User: The target is a bacterial GIY-YIG nuclease family protein, and the binder is a nanobody.

Target sequence: MPDHSYWVYIVASGPCGWLYIGMTNDLVRRIGEHKHGQIDGYSRERGTDRLVWYEHHRYVDQAILREKRIKRWLRTWKFALIEESNPHWADLYGDLLAGGSAARSA

Starting design: EVQLVESGGGLVQPGGSLTLSCAASGSDFSRLVMAWYRQAPGKKRELVAGITNKGATEYMDSVKGRFTISRDNAKNSVYLQMNSLRAEDTAVYYCAALHLLSLGGDYWGQGTLVTVSS

Here is the predicted structure of the unmutated complex.
Amino acid sequence: MPDHSYWVYIVASGPCGWLYIGMTNDLVRRIGEHKHGQIDGYSRERGTDRLVWYEHHRYVDQAILREKRIKRWLRTWKFALIEESNPHWADLYGDLLAGGSAARSA
Amino acid sequence: EVQLVESGGGLVQPGGSLTLSCAASGSDFSRLVMAWYRQAPGKKRELVAGITNKGATEYMDSVKGRFTISRDNAKNSVYLQMNSLRAEDTAVYYCAALHLLSLGGDYWGQGTLVTVSS
């Protein structure tokens, strides 16, 4: 029985900055790629490398739907989503590497 | 579940004003992002205005300065004040709600018709 993990995530250039929404099956590697400028021209050009939000999904179809919906949201709605769990726009990558965050305990 | 009921639509002359209301029930309104959409005949439904649970607002360019979205958390209601109405504002207007943590889809009202005509 495969135990699959998918993440929908948001990286930002800083608080209330430029946003990039993505989906991956390996969050640690993907955020590392953002930080090293190895993701597409938009993310590299805008410097969206701060992990500000992520969400675990067991099923890829649910992750795809969630990603597509968030991409279409108004900018202020994306801010509201981020600030619900991360009001100061902290970079969550360090906590992700250390295994600490309420969102990762799913 | 969230139930949404719009009201306030009608016939109005160009340059006129109209206030739409949307009453919400079922879920904790203070956690909802609220929006107004509209759909003209033969066109895709489009976002008109949104207001977050903390009151931040955003508008499509064609309605900025003419439309104002607001919310009253004590009455579980959201409003759209429409001023300086134009024929192109003619559409069915829908109230929509998004719970920030919901994995499901948006909630929608049945719509209220606004007709801007001489």
């Amino acid at each position: 029985m495969p135990d699959h993990s998918y993440w929908v995530y948001i990286v930002a250039s800083g608080p209330c900055g430029w946003l990039y929404i993505g989906m991956t099956n390996d969050l640690v590697r993907r955020i590392g790629e953002h930080k090293h400028g190895q993701i597409d021209g938009y993310s590299r050009e805008r410097g969206t490398d701060r992990l500000v939000w992520y969400e675990h999904h067991r099923y890829v179809d649910q992750a795809i739907l969630r990603e597509k919906r968030i991409k279409r949201w108004l900018r202020t709605w994306k801010f509201a989503l981020i600030e619900e769990s991360n009001p100061h726009w902290a970079d969550l990558y360090g906590d992700l590497l250390a295994g600490g965050s309420a969102a990762r305990s799913a | 579940e969230v139930q949404l009921v719009e009201s306030g639509g009608g016939l109005v002359q160009p340059g006129g004003s109209l206030t739409l209301s949307c009453a919400a029930s079922g879920s904790d309104f203070s956690r909802l992002v609220m929006a107004w959409y509209r759909q003209a005949p033969g066109k895709k439904r489009e976002l008109v205005a949104g207001i977050t649970n903390k009151g931040a607002t955003e508008y499509m360019d064609s309605v900025k300065g003419r439309f104002t979205i607001s919310r009253d958390n004590a009455k579980n209601s959201v409003y759209l004040q429409m001023n300086s109405l134009r024929a192109e504002d003619t559409a069915v207007y829908y109230c929509a709600a998004l719970h920030l943590l919901s994995l499901g889809g948006d909630y929608w009202g049945q719509g209220t018709l606004v007709t801007v005509s001489s």

How does this design sit on the target?

Reply: The structures and effects on binding described here all come from computation, not experiment. Numbering runs sequentially along each chain rather than following an antibody scheme.

In the binder's CDR1, V33 and A35 rest against target W77, while R31 forms a salt bridge with target E84. Framework L47 meets target L74 and W77. In CDR2, T52 lies against target T76 and A80, and E58 touches target L74 and hydrogen-bonds to T76. CDR3 places L98 on target W73 and L100 on target A80 and E84, and its backbone hydrogen-bonds to target R66 and R69.

User: What does N53H do in the first round?

Reply: Predicted affinity increases. In CDR2, N53 only grazes target A80 and E84, whereas histidine hydrogen-bonds to E84, perhaps because it reaches further. Binder L100 also gains packing on target W77 and L81, and the backbone of binder L103 gains a hydrogen bond to target R69. The N53H variant becomes the working design, the basis for further comparison.

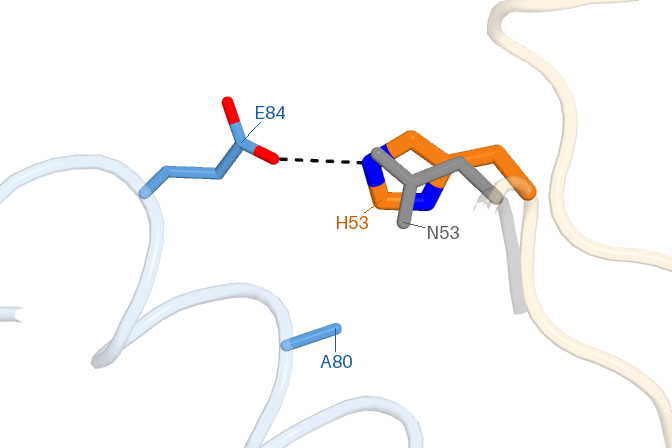
N53H with target A80 and E84, showing the old side chain in gray, the new one in orange and target residues in blue. Dashes in these pictures mark polar contacts in a single prediction; the text goes by what most predictions agree on, which may be fewer bonds.

User: What about V33A in CDR1?

Reply: Predicted binding is greatly reduced. Valine sits against target W77, and with alanine the complex has no reliable modelled arrangement. Removing two methyl groups probably takes away support for the tryptophan ring. V33 stays.

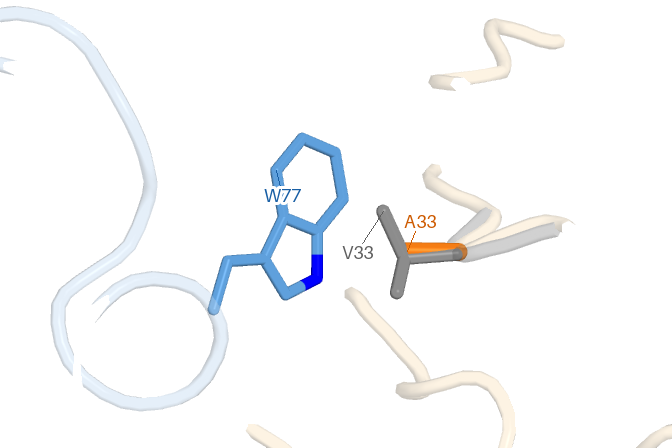
V33A laid onto the earlier design's pose, with target W77.

User: And G105D in CDR3?

Reply: It is predicted to be harmless, with no clear gain. Like glycine, the aspartate only brushes target R69. Neighbouring binder D106 picks up a salt bridge with that arginine, to no evident benefit, and the working design keeps G105.

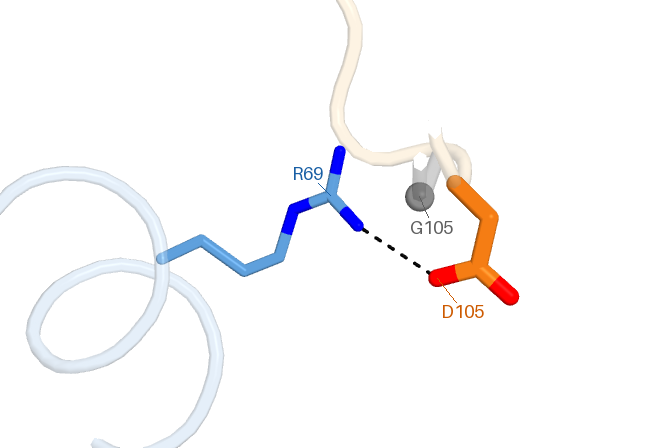
G105D with target R69.

User: How does L98M fare?

Reply: Predicted affinity decreases. Both side chains at this CDR3 position lie against target W73 and W77, so the contacts alone do not explain the loss. Branched leucine may fit those rings better than flexible methionine does. L98 is retained.

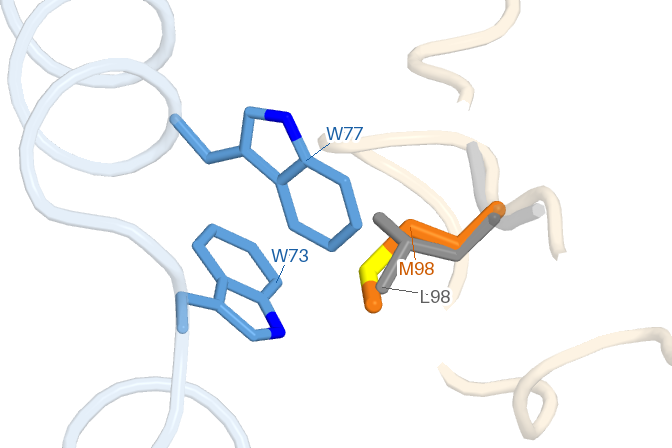
L98M with target W73 and W77.

User: What happens with L103R?

Reply: Predicted binding is essentially unchanged. This CDR3 leucine contacts target H57 and R66, with a backbone hydrogen bond to R69. Arginine instead lies along target E55 and H57, forms a salt bridge with E55 and hydrogen-bonds to the H56 backbone. Binder L101 also gains contact with target E84. It looks like an even trade, and the mutation is not adopted.

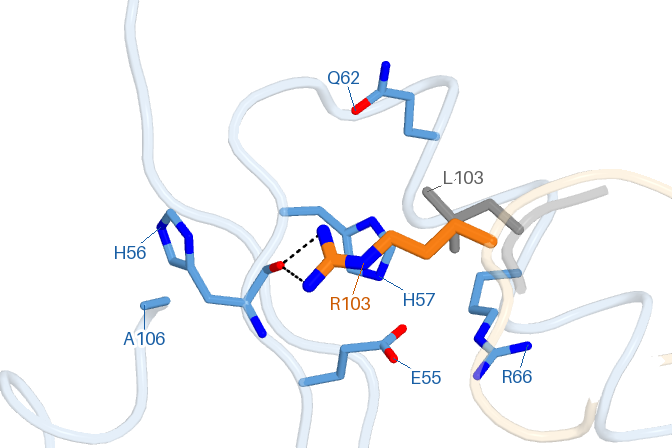
L103R with target E55, H56, H57, Q62, R66 and A106.

User: Suppose a round combines M34L/L100Y/S102W.

Reply: The combination is predicted to be very harmful. Binder M34 scarcely meets target W77, but L100 nestles among target W73, W77, A80 and L81, and the backbones of binder L100 and S102 bond to target R66. The variant cannot be placed with confidence. Two bulky aromatics might crowd CDR3, though no single mutation can be blamed. None is kept.

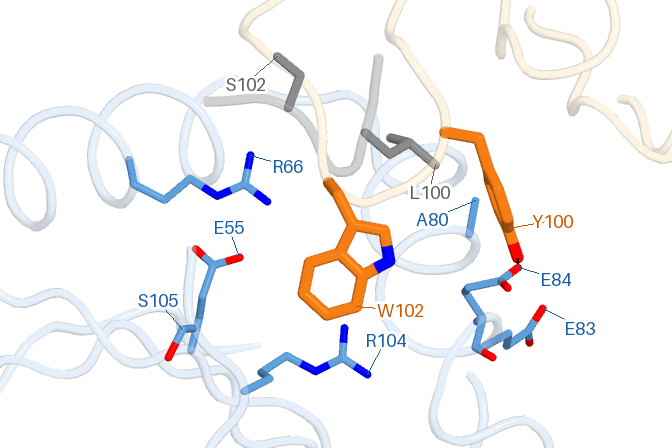
L100Y and S102W with target E55, R66, A80, E83, E84, R104 and S105.

User: What does V33N do?

Reply: Predicted affinity decreases sharply. The valine that contacts target W77 gives way to a polar amide of similar size, and no dependable pose emerges. Together with V33A, this suggests that the position needs enough nonpolar surface to cover the ring. Valine remains.

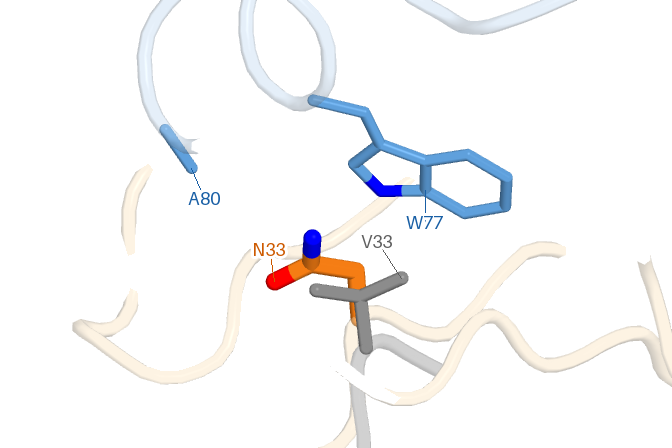
V33N with target W77 and A80.

User: And L100D on its own?

Reply: Predicted binding is severely reduced. Leucine fills the patch formed by target W73, W77, A80 and L81, while the aspartate variant has no trustworthy placement. Burying a charge among these nonpolar side chains would probably be costly, so L100 stays.

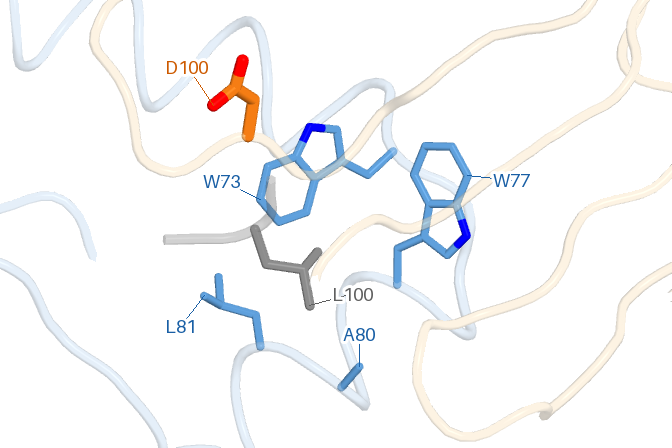
L100D laid onto the earlier design's pose, with target W73, W77, A80 and L81.

User: How about G50E/L103V/G105R?

Reply: This set is predicted to be strongly harmful. Beforehand, CDR2's G50 skims target L74, binder G105 skims target R69, and binder L103 engages target H57, R66 and R69. Afterwards the pose is too uncertain to read. Glutamate may lack room, or the new arginine may repel target R69, but the effects cannot be separated. All three are dropped.

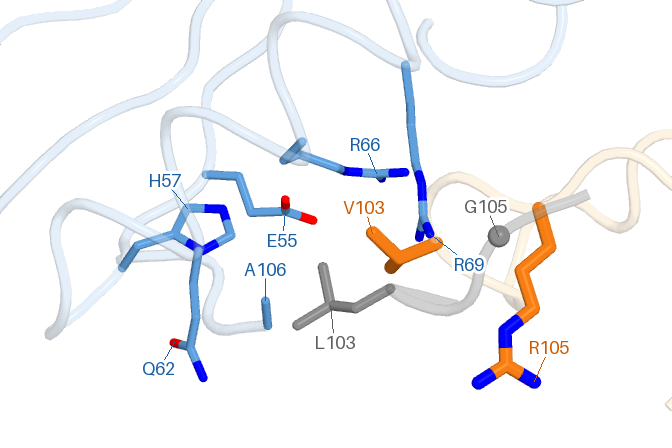
L103V and G105R with target E55, H57, Q62, R66, R69 and A106.

User: What comes of A35F/I51W/E58M?

Reply: There is a large decrease in predicted affinity. In the working design, A35 touches target W77, I51 hardly reaches it, and E58 rests on target L74 and T76 while hydrogen-bonding to the latter. The variant finds no convincing pose. Added bulk and the loss of glutamate's hydrogen bonds are both plausible causes. The set is discarded.

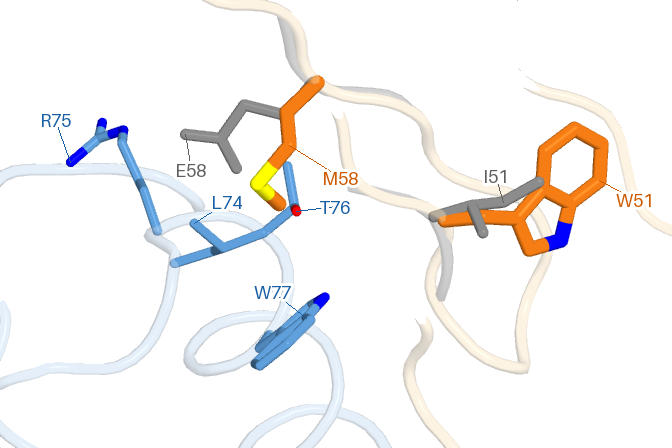
E58M and I51W laid onto the earlier design's pose, with target L74, R75, T76 and W77.

User: What about D106L in CDR3?

Reply: It is predicted to be helpful. The aspartate has no consistent target contact, whereas leucine settles against target W77. The likely benefit is more nonpolar cover for a ring that binder V33, A35, L98 and L100 already touch. The working design now carries N53H/D106L.

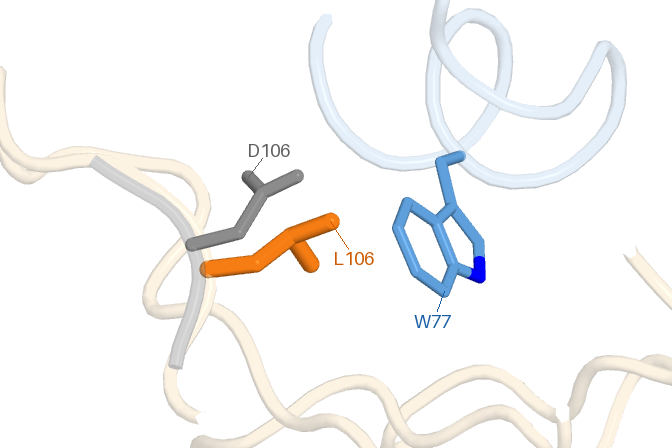
D106L with target W77.

User: How does V33A behave on this background?

Reply: Predicted binding is reduced, though less drastically than before. This time alanine still contacts target W77, as valine does. Binder L106 may help hold the ring in place without fully making up for the smaller side chain. V33 is kept.

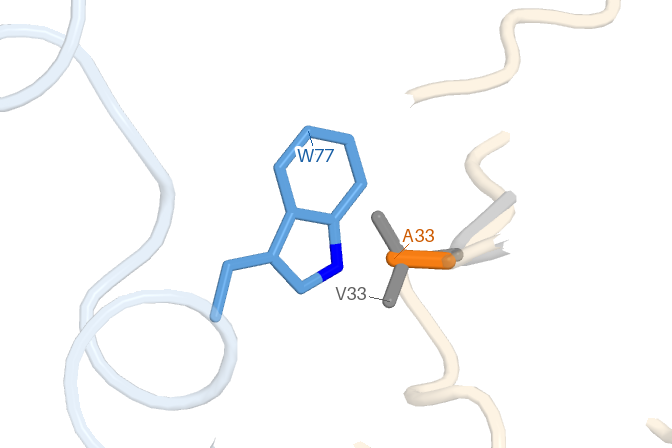
V33A with target W77.

User: And G105D, now that its neighbour is leucine?

Reply: Predicted affinity stays about level. Where glycine makes only glancing contact, aspartate now lies against target R69 and forms a salt bridge. The cost of stripping water from the charges may offset their attraction. The working design does not change.

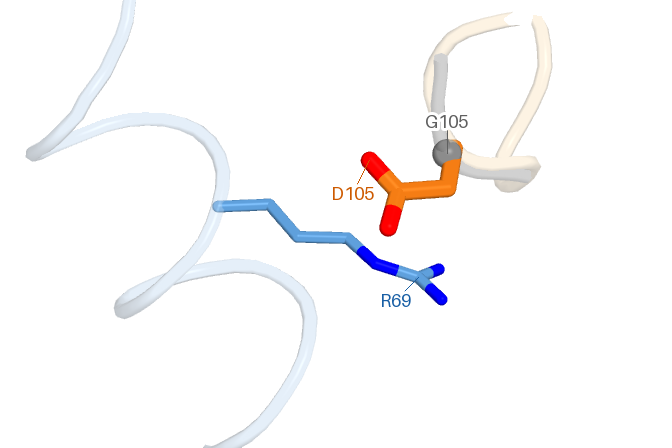
G105D with target R69.

User: What does a round with M34A/G104T/G105D give?

Reply: Predicted binding is improved. Binder D105 again gains packing and a salt bridge with target R69. Before and after, binder position 34 only grazes target W77, and position 104 only grazes target R69. Elsewhere, binder T52 gains contact with target A80, while binder L103 loses contact with target A106.

Since G105D alone makes little difference, the gain seems to need one or both of its companions, but the contacts do not reveal which. All three mutations join the working design.

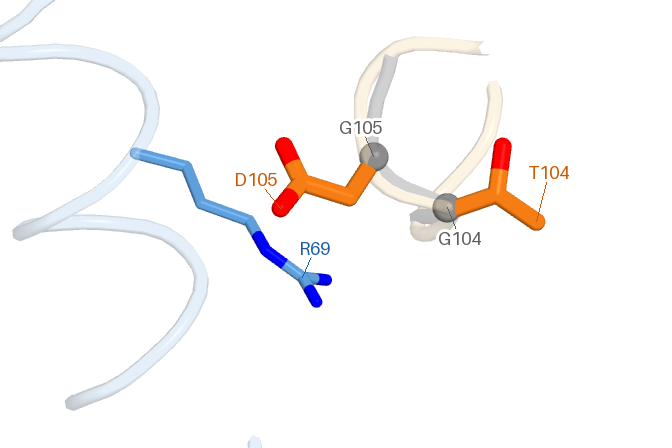
G105D and G104T with target R69.

User: What if that new CDR1 alanine changes, as A34F?

Reply: The mutation is predicted to be harmless but no help. Neither residue makes much contact with target W77. This position usually points into the nanobody's core, which may explain why the interface is indifferent to the swap. A34 stays.

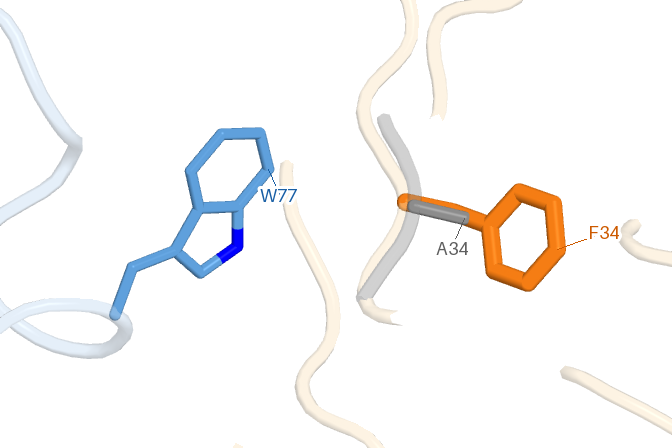
A34F with target W77.

User: And S102N?

Reply: Predicted binding is about unchanged. Both residues hydrogen-bond to target R66 through the CDR3 backbone, so exchanging one small polar side chain for another probably matters little. Serine is retained.

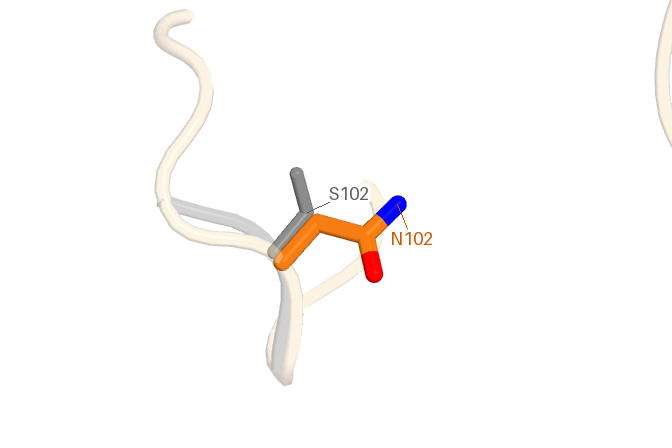
S102N, with no target residue close enough to be drawn.

User: How does R31N/E58V/L103T fare?

Reply: Predicted affinity decreases steeply. Binder N31 loses arginine's salt bridge with target E84. Binder V58 loses glutamate's hydrogen bonds to target T76 and scarcely reaches L74 or T76. Binder T103 keeps the backbone bond to target R69 but gives up leucine's packing on target H57, Q62 and R66. Each shorter side chain sheds contacts, though their shares of the loss are unknown. None is carried forward.

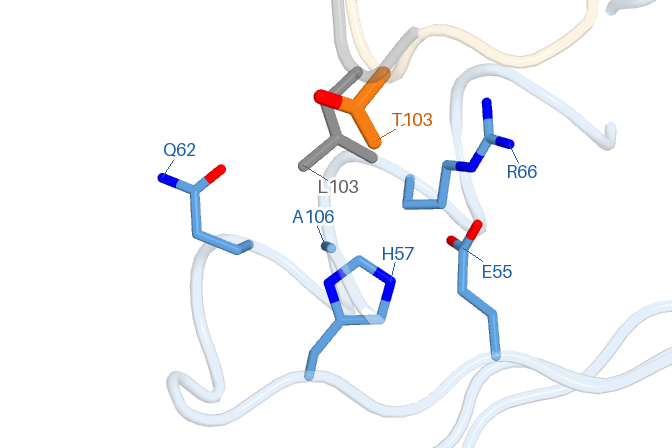
L103T with target E55, H57, Q62, R66 and A106.

User: Which design is best overall?

Reply: It is the one carrying M34A/N53H/G104T/G105D/D106L. Its predicted binding is greatly improved over the start, and its interface is modelled with moderate confidence.

Final design: EVQLVESGGGLVQPGGSLTLSCAASGSDFSRLVAAWYRQAPGKKRELVAGITHKGATEYMDSVKGRFTISRDNAKNSVYLQMNSLRAEDTAVYYCAALHLLSLTDLYWGQGTLVTVSS

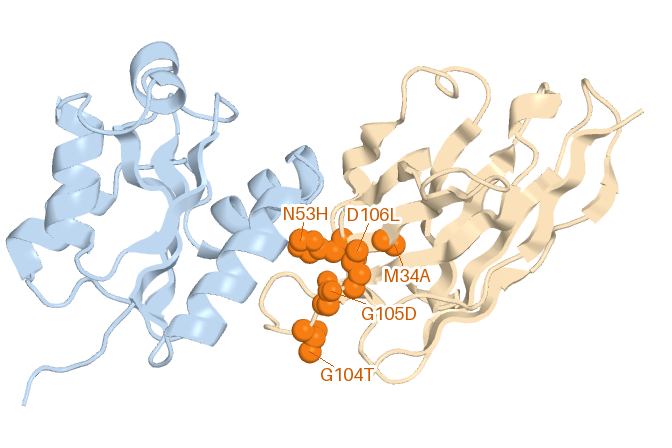
The whole final complex, with the target pale blue, the binder pale orange and side chains that differ from the start as orange spheres.

User: So what does this target want from a binder?

Reply: The predictions favor aliphatic side chains around target W73 and W77: valine at binder position 33 and leucines at 98, 100 and 106. Fit appears to matter along with hydrophobicity, since even methionine at 98 reduces predicted binding.

Around that patch, they favor polar partners. Binder H53 hydrogen-bonds to target E84, and the CDR3 backbone bonds to target R66 and R69. Binder R31, paired with target E84, and binder E58, bonded to target T76, look worth preserving, although they change only in combinations. Binder position 103 accepts leucine or arginine, and A34, T104 and D105 are supported as a group.

The predictions argue against shrinking binder V33 or making it polar, and against aspartate at 100. They also disfavor both combinations that add two large aromatics at once. An extra salt bridge is not enough reason to keep a mutation, because those gained with L103R or with G105D alone leave predicted affinity about where it was.